User: The target is the addiction module toxin RelE from Burkholderiales: MAEPVYVVEGFRRWMRRQVLRDIDLCRAVAEMAGGLIDADLGSGLLKKRVARSGAGKSGGYRVLVANRRGGAWFFIDGFAKSSRANVSEKQLRLRRMAAMRLTAMTGGERQSALLEGELKEVDCDAKTEVRSN

The starting antibody Fv is: VH: EVQLQESGPSLVKPSQTLSLTCSVTGDSITSGFWSWIRKFPGNKLEYMGYIDFNGDTDYHPSLKSRISITRDTSKNQYYLQLNSVTTEDTATYYCASRGQLVWGAGTTVTVSS VL: DIVLTQSPATLSVTPGDSVSLSCRASQSVSFGLHWYQQKSHESPRLLIKYADTLDSGIPSRFSGSGSGTDFTLSINSVETEDFGMYFCQQAYIFPSTFGGGTKLEIK

Here is the predicted structure of the unmutated complex.
């Protein structure tokens, strides 16, 4: 079974201001699941470049994603590709703590987080045309 | 550009341990995921397992009791050990970069008395 | 394990023909499907990665499409060097698995 893909509230808010689509996240997950990541930041926190159709590498984004092997995927943070590559050690620790909490959630805890709006599920098994396309 | 090359014996007797080496150039094995794949007579391919950038492994369930994948980061090499081989383990063995999808040339291993 | 079913098993064509090869997964593998060519006594050669992305150095007559469970490799105007075996691989759900192959042979 393919593992679920989620976006956290903050990522979803950031994403609305971008030309980033759910299918771009699904492709990024397929790449990471196949072993293609840009950096392992520890504690289940991964860094991944995300390109969008027609933008090329220079027009893409970088995302922070939480995952442990065999578990769900959580998009936590995103920023423009031109953003500095390094985050402060304090910021990195906060993201690692979030990644540890998210990847440790049970199915019931994820259901509660979905109902409360902390998480939103991304459907990577369907190809639905949306207006933002 | 990453390149991979397999080395080891071409003949192994039943019940012995098959040991192969993958030498990697053009990239560090502490970056990415590094795989072993084999092709049986008759062209059937089997993904045996991988070692990741942390040194953690994951193995095909059918091989879990007798496979070991390890590495030596100072030599930029990773290794396959397959214990208690039988004639069913006769195959061409490939090492491969999992994420970059680059394969070695392959080495044929025959298990025979 | 995810079963990949390739069809047809053998495809006999004349150079210049256009062909399509099918790979079907027993459950969704999203975009995590790759296509390889393998000729006798050679290692697999990556053609298409992540369902539809042409690998560097591969002729543009090759293309891939699909996602989820149904995938197609297309070759426009087959050339004599294209004859050989073609395999699909899913690398989305561990353990990675391979299709049984399609042999492309001269008619």
């Amino acid at each position: 079974m393919a593992e679920p893909v989620y976006v956290v509230e903050g990522f979803r808010r950031w994403m609305r201001r971008q030309v980033l689509r759910d299918i771009d996240l699904c492709r990024a997950v397929a790449e990471m699941a196949g072993g293609l990541i840009d950096a392992d930041l520890g504690s289940g926190l991964l860094k991944k470049r995300v390109a969008r159709s027609g933008a090329g590498k220079s027009g893409g984004y970088r995302v922070l994603v939480a995952n442990r092997r065999g578990g769900a995927w959580f998009f936590i943070d995103g920023f423009a590709k031109s953003s500095r590559a390094n985050v402060s050690e304090k910021q990195l620790r906060l993201r690692r703590m979030a990644a540890m909490r998210l990847t440790a959630m049970t199915g019931g805890e994820r259901q509660s987080a979905l109902l409360e709006g902390e998480l939103k599920e991304v459907d990577c098994d369907a190809k639905t045309e949306v207006r933002s396309n | 550009e990453v390149q991979l090359q397999e080395s080891g014996p071409s003949l192994v007797k039943p019940s012995q341990t098959l040991s192969l080496t993958c030498s990697v150039t053009g990239d560090s094995i502490t970056s990415g995921f590094w795989s072993w794949i084999r092709k049986f007579p008759g062209n059937k391919l089997e993904y045996m397992g991988y070692i990741d950038f942390n040194g953690d492994t994951d193995y095909h369930p059918s091989l879990k009791s007798r496979i070991s994948i390890t590495r030596d980061t100072s030599k930029n090499q990773y290794y396959l050990q397959l214990n208690s081989v039988t004639t069913e383990d006769t195959a061409t063995y490939y090492c491969a970069s999992r994420g970059q999808l680059v394969w070695g040339a392959g080495t044929t291993v025959t298990v025979s008395s | 394990d995810i079963v990949l079913t390739q069809s047809p098993a053998t495809l006999s064509v004349t150079p210049g023909d256009s062909v399509s090869l099918s790979c079907r997964a027993s459950q969704s593998v999203s975009f995590g499907l790759h296509w390889y060519q393998q000729k006798s006594h050679e290692s697999p050669r990556l053609l298409i990665k992540y369902a539809d992305t042409l690998d560097s150095g591969i002729p543009s007559r090759f293309s891939g499409s699909g996602s989820g469970t149904d995938f197609t490799l297309s070759i426009n105007s087959v050339e004599t060097e294209d004859f050989g075996m073609y395999f699909c691989q899913q690398a989305y759900i561990f353990p990675s698995t391979f299709g049984g192959g399609t042999k492309l042979e001269i008619k």

Model: All structures and binding changes discussed here are computed predictions, not laboratory measurements.

User: With each chain numbered sequentially, what does heavy-chain p.Asp58Leu do?

Model: Heavy-chain Asp58, in CDR-H2, rests against Arg69 in a target loop. The design performs about as well as the start in silico, so the start remains the current lead. Leucine rests against the same arginine, which suggests that this contact does not depend on a negative charge.

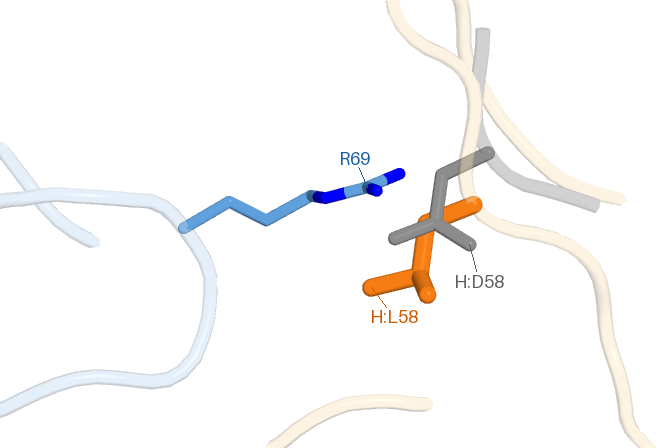
Heavy-chain p.Asp58Leu beside target Arg69, with the old side chain gray, the new one orange and the target blue. The close-ups each come from a single predicted structure, whose polar contacts are dashed; the text counts only contacts that most of the models share.

User: What about heavy-chain p.Ile29Val with heavy-chain p.Thr57Ala?

Model: Ile29, in CDR-H1, has no consistent target contact, while Thr57, in CDR-H2, makes a backbone hydrogen bond to target Arg69. The pair outperforms the start in silico and becomes the current lead. Val29 also lacks a consistent contact, and Ala57 only grazes Arg69. These contacts do not explain the gain, and neither swap can be credited alone.

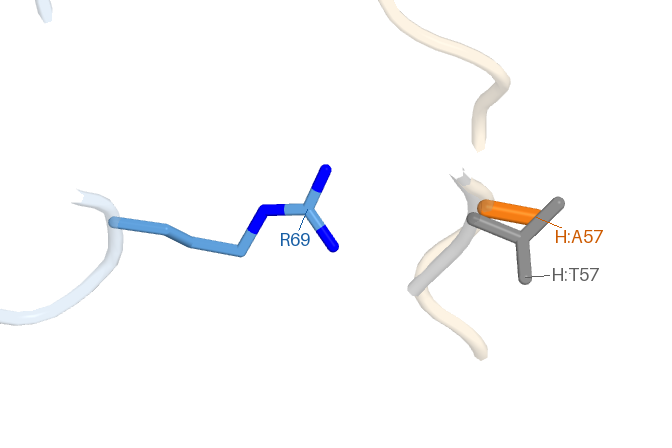
Heavy-chain p.Thr57Ala beside target Arg69.

User: How does heavy-chain p.Asn54Asp fare with heavy-chain p.Arg98Gln?

Model: In the current lead, Asn54 of CDR-H2 brushes target Asp40, and Arg98 of CDR-H3 brushes target Gly34 and Gly35. The swaps are expected to reduce affinity greatly and are dropped. No reliable binding arrangement emerges, so the new contacts are unknown. An aspartate might repel target Asp40, and glutamine might lack the reach or charge of arginine, but the two effects cannot be separated.

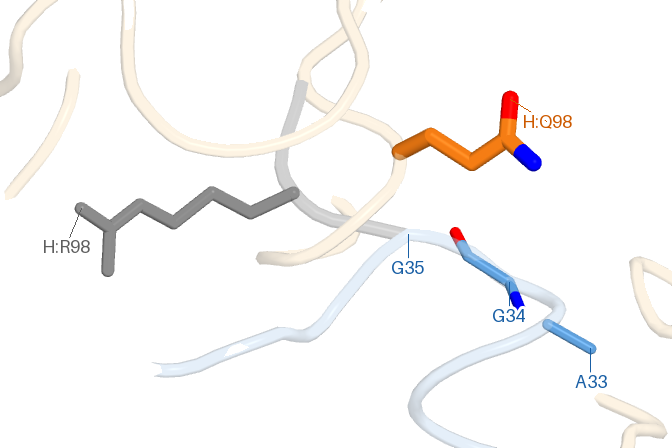
Heavy-chain p.Arg98Gln, overlaid on the earlier design's pose, near target Ala33, Gly34 and Gly35.

User: What happens with light-chain p.Ala91Thr?

Model: Ala91, in CDR-L3, lightly touches target Ala33 and Gly34 at the end of a helix. This design outperforms the current lead in silico and replaces it. Threonine adds a hydroxyl and a methyl group, yet makes the same faint contacts, leaving the gain unexplained.

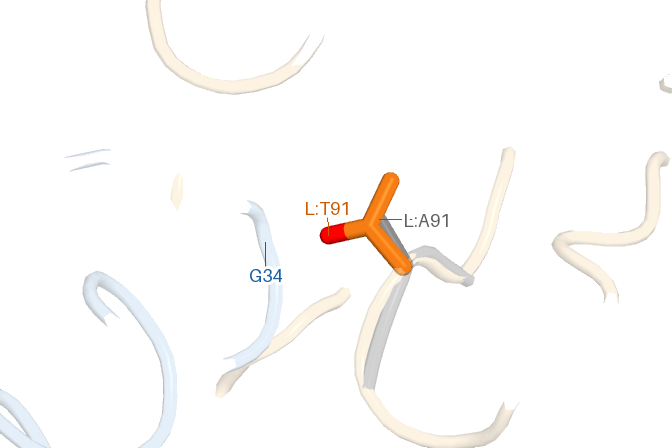
Light-chain p.Ala91Thr beside target Gly34.

User: And heavy-chain p.Phe53Val?

Model: Phe53, in CDR-H2, lies against target Ile37 in a loop and Asp40 in a strand. Predicted affinity is essentially unchanged, and phenylalanine stays. The smaller valine still meets Asp40 but no longer presses on Ile37, so the ring's extra reach appears to add little.

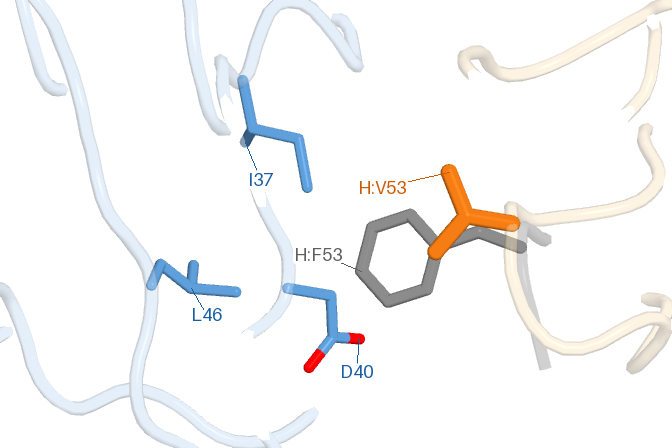
Heavy-chain p.Phe53Val with target Ile37, Asp40 and Leu46.

User: What comes of combining heavy-chain p.Tyr50Gln and light-chain p.Tyr50Lys?

Model: Heavy-chain Tyr50, in CDR-H2, skims target Arg69, while light-chain Tyr50, in CDR-L2, sits against Ala30 and Glu31 of the target helix. The design underperforms badly in silico and is set aside. The antibody cannot be placed on the target with confidence. Losing an aromatic face against the helix is a plausible cause, although either swap could be responsible.

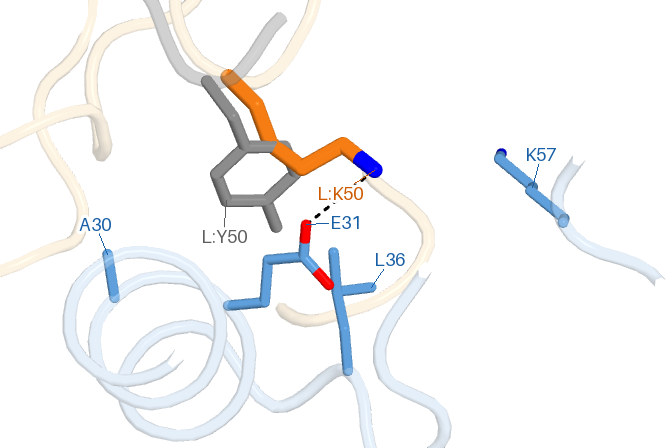
Light-chain p.Tyr50Lys with target Ala30, Glu31, Leu36 and Lys57.

User: What does light-chain p.Tyr50Gln do by itself?

Model: It replaces the same tyrosine that covers target Ala30 and Glu31. The swap is expected to reduce affinity sharply, so tyrosine is kept. Glutamine still contacts both residues, suggesting that merely reaching them is insufficient. A broad, rigid ring probably covers this helix surface better than a flexible polar side chain.

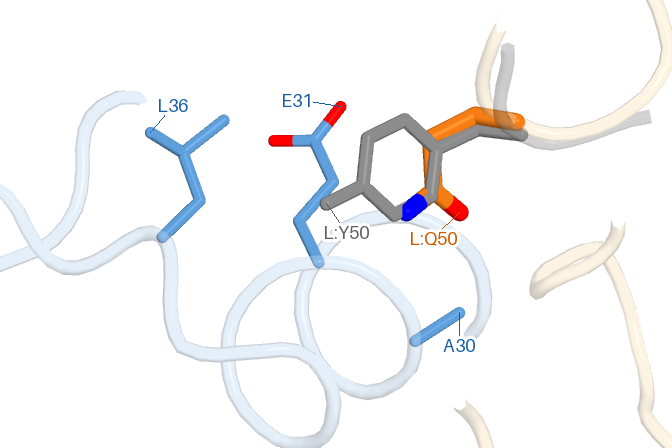
Light-chain p.Tyr50Gln with target Ala30, Glu31 and Leu36.

User: How about light-chain p.Ser28Gly with light-chain p.Gly32Asn?

Model: Both lie in CDR-L1, where Ser28 meets target Asp125 in a loop and Gly32 just reaches target Ala30. In silico, the pair underperforms by a wide margin and is discarded. There is no dependable pose to read contacts from. Asparagine may crowd the helix where glycine leaves room, or moving the glycine may reshape the antibody loop, but neither swap is tested alone.

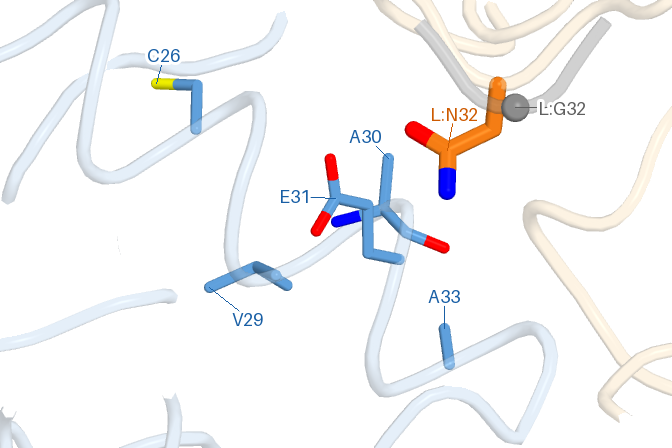
Light-chain p.Gly32Asn, overlaid on the earlier design's pose, near target Cys26, Val29, Ala30, Glu31 and Ala33.

User: What about heavy-chain p.Phe33Gln with light-chain p.Thr53Gln?

Model: Heavy-chain Phe33, in CDR-H1, leans on target loop residues Gly35 and Ile37. Light-chain Thr53, in CDR-L2, has no lasting target contact. Together the swaps are expected to enhance affinity, and both enter the current lead.

Heavy-chain Gln33 hydrogen-bonds to the backbone of target Gly35, and light-chain Gln53 hydrogen-bonds to target Glu31. Heavy-chain Arg98 also settles against Gly35. Glutamine offers an amide that phenylalanine lacks and reaches farther than threonine, so the added polar contacts are a likely explanation, though each swap's share is unknown.

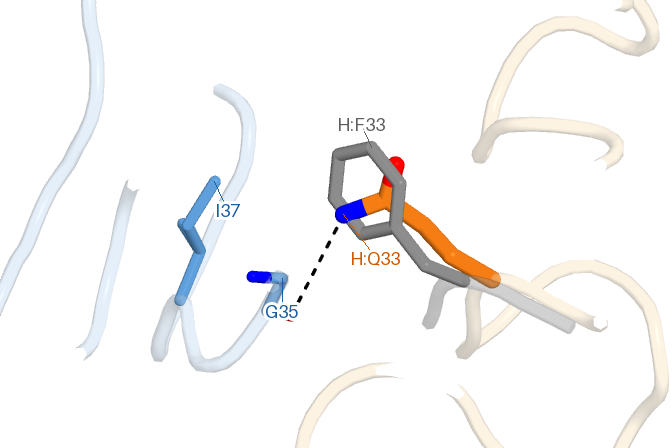
Heavy-chain p.Phe33Gln with target Gly35 and Ile37.

User: How does light-chain p.Phe31Pro compare?

Model: Phe31, in CDR-L1, covers Ile23, Cys26 and Arg27 on the target helix. The design underperforms the current lead severely in silico and is not kept. Its placement on the target is uncertain. Proline removes a large hydrophobic ring and constrains the backbone, so lost packing, a distorted loop or both could be the cause.

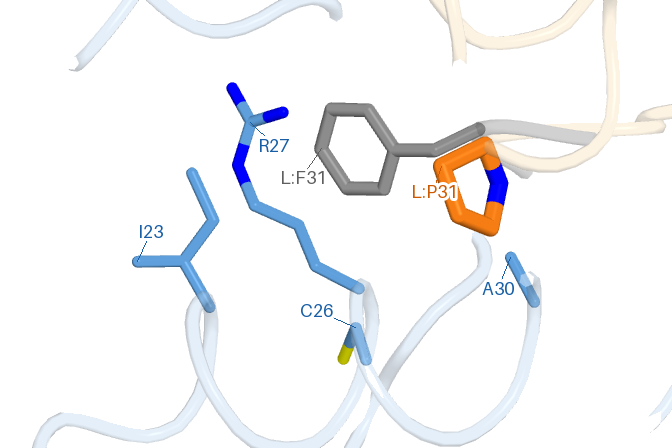
Light-chain p.Phe31Pro, overlaid on the earlier design's pose, near target Ile23, Cys26, Arg27 and Ala30.

User: What if light-chain p.Thr91Ala restores the original residue there?

Model: Thr91 is still only in glancing contact with target Ala33 and Gly34. The reversal roughly matches the current lead in silico, so threonine remains. Ala91 forms a hydrogen bond between its backbone and that of target Gly34, while heavy-chain Ala57 loses the backbone hydrogen bond it makes to target Arg69 in the current lead. These changes may offset each other, and threonine's earlier advantage seems to depend on the surrounding sequence.

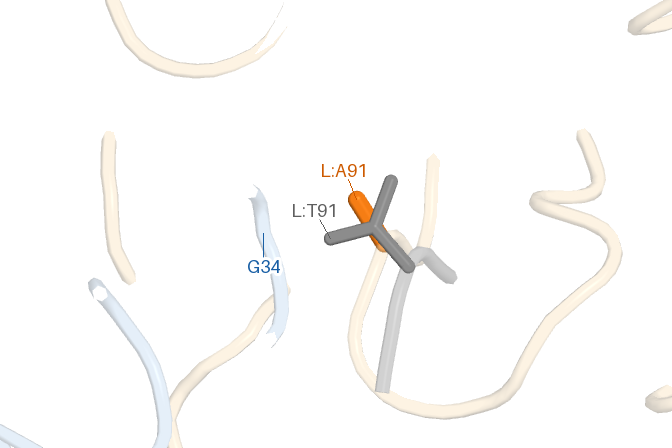
Light-chain p.Thr91Ala beside target Gly34.

User: And light-chain p.Tyr92Trp?

Model: Tyr92, in CDR-L3, nestles against target Ala2, near the N-terminus, and Ala30 in the helix. This swap is expected to reduce affinity and is left out. Tryptophan keeps both contacts and adds target Val29 and Ala33, but neighboring light-chain Ile93 loses its contact with Ala2. The larger ring may displace its neighbor, so touching more residues need not mean a better fit.

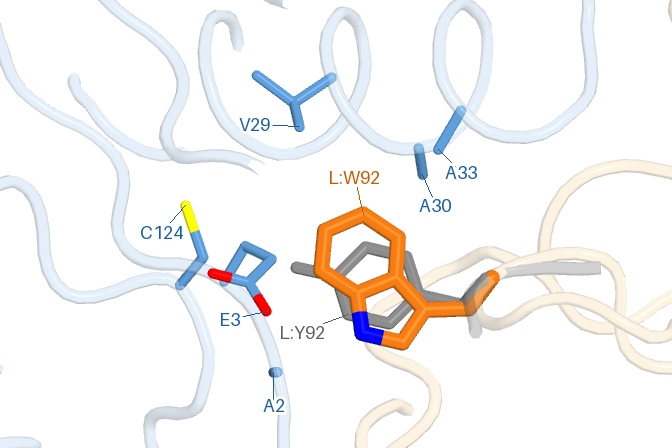
Light-chain p.Tyr92Trp with target Ala2, Val29, Ala30 and Ala33.

User: What happens when light-chain p.Thr91Ala and p.Tyr92Trp come together?

Model: In the current lead, Thr91 grazes target Ala33 and Gly34, and Tyr92 rests on target Ala2 and Ala30. The combination underperforms greatly in silico and is dropped. Ala91 keeps those faint contacts, Trp92 again adds target Val29 and Ala33, and light-chain Ile93 again loses Ala2. The penalty exceeds that of tryptophan alone, hinting that the adjacent positions influence each other, though the contacts do not show how.

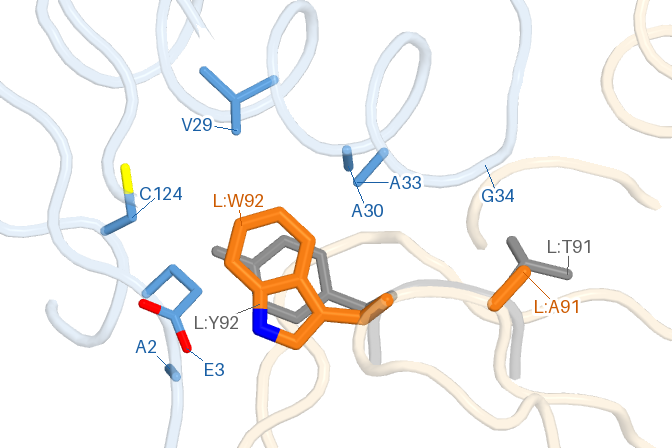
Light-chain p.Tyr92Trp and p.Thr91Ala with target Ala2, Val29, Ala30, Ala33 and Gly34.

User: How does heavy-chain p.Arg98Lys do with light-chain p.Tyr50Gly?

Model: Heavy-chain Arg98 now hydrogen-bonds to the backbone of target Ala33 and lies along Gly34 and Gly35. Light-chain Tyr50 covers target Ala30, Glu31 and Leu36. The pair is expected to reduce affinity, so the current lead stands.

Lysine keeps the hydrogen bond but loses the packing. Glycine only brushes target Arg27, and light-chain Gln53 loses its bond to Glu31. Thinner contact at either site could account for the decline.

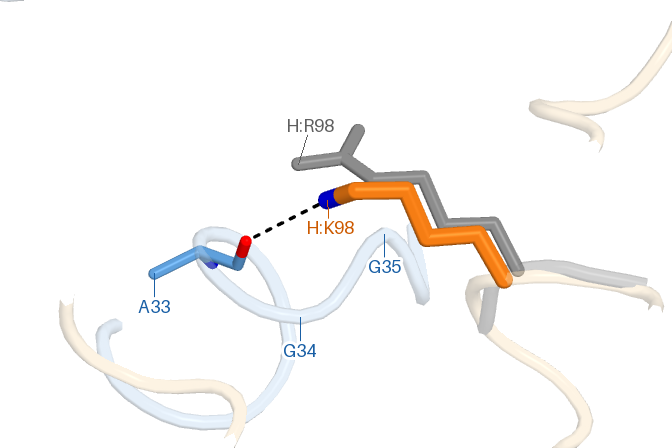
Heavy-chain p.Arg98Lys with target Ala33, Gly34 and Gly35.

User: What does light-chain p.Tyr92Gly do?

Model: It removes the ring that meets target Ala2 and Ala30. The design underperforms in silico, and tyrosine stays. Glycine makes only slight contact with target Ala33. Light-chain Gln27 gains a hydrogen bond to the backbone of target Met1, but this apparently does not make up for the missing ring.

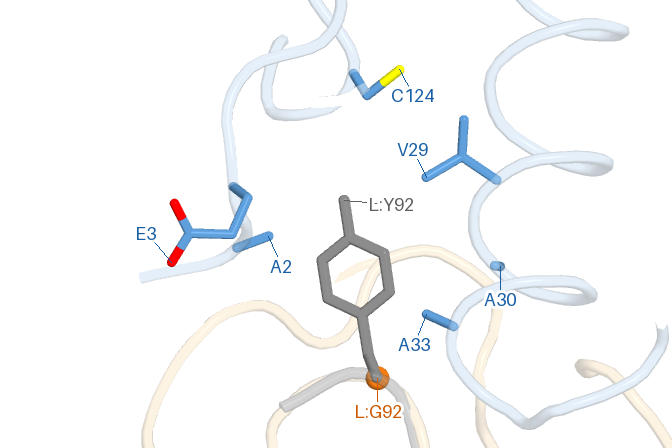
Light-chain p.Tyr92Gly with target Ala2, Val29, Ala30 and Ala33.

User: What about light-chain p.Tyr50Arg?

Model: This tyrosine lies across target Ala30, Glu31 and Leu36. Arginine is expected to reduce affinity steeply and is not adopted. The prediction gives no trustworthy pose, so there is no evidence for the salt bridge it might in principle form with Glu31. As with glutamine, a flexible polar side chain seems a poor substitute for the ring.

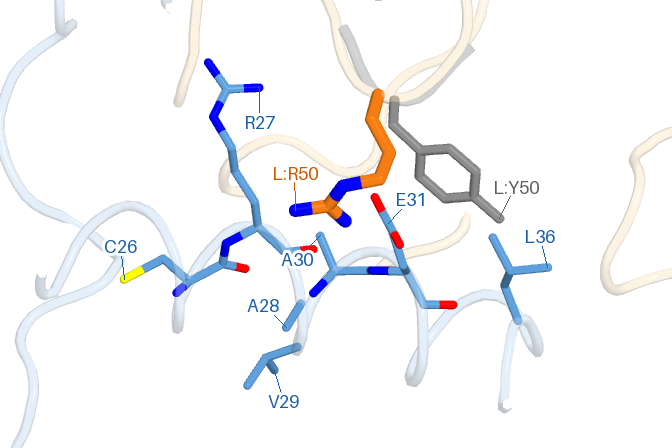
Light-chain p.Tyr50Arg, overlaid on the earlier design's pose, near target Arg27, Ala30, Glu31 and Leu36.

User: Which design is best overall?

Model: It carries heavy-chain p.Ile29Val, p.Phe33Gln and p.Thr57Ala, with light-chain p.Thr53Gln and p.Ala91Thr. It far outperforms the start in silico, and its interface is predicted with confidence.

Its sequence is: VH: EVQLQESGPSLVKPSQTLSLTCSVTGDSVTSGQWSWIRKFPGNKLEYMGYIDFNGDADYHPSLKSRISITRDTSKNQYYLQLNSVTTEDTATYYCASRGQLVWGAGTTVTVSS VL: DIVLTQSPATLSVTPGDSVSLSCRASQSVSFGLHWYQQKSHESPRLLIKYADQLDSGIPSRFSGSGSGTDFTLSINSVETEDFGMYFCQQTYIFPSTFGGGTKLEIK

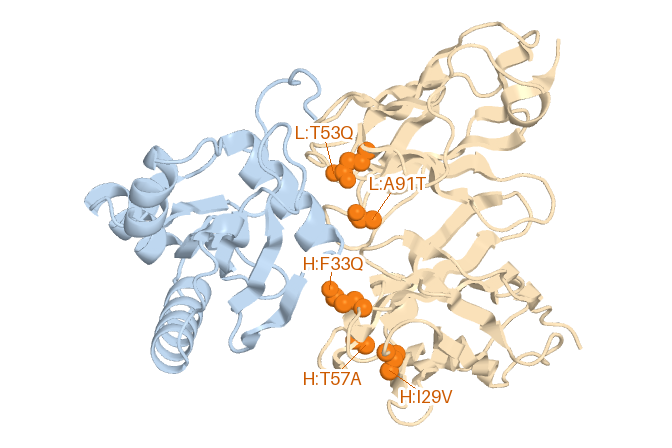
The whole final complex, with the target pale blue, the antibody pale orange and the side chains that differ from the start as orange spheres.

User: What does this target want from a binder?

Model: The predictions favor light-chain aromatic rings along the target helix: Phe31 on target Ile23, Cys26 and Arg27; Tyr50 on target Ala30 and Glu31 and nearby Leu36; and Tyr92 between target Ala30 and Ala2. Single swaps support all three, and size seems to matter at position 92, where both tryptophan and glycine underperform.

Around these rings, the predictions favor long hydrogen-bonding side chains: heavy-chain Gln33 and Arg98 for the target backbone at Gly35 and Ala33, and light-chain Gln53 for target Glu31. That evidence comes only from paired swaps. The model also shows salt bridges from light-chain Asp52 to target Arg27 and from heavy-chain Asp52 to target Arg69, though no swap tests them.

Heavy-chain positions 53 and 58 appear more forgiving, accepting valine and leucine respectively. The predictions argue against proline at light-chain 31, flexible polar or positive side chains at light-chain 50, and tryptophan at light-chain 92, especially beside Ala91. They also disfavor the light-chain pair p.Ser28Gly and p.Gly32Asn, and the heavy-chain pair p.Asn54Asp and p.Arg98Gln.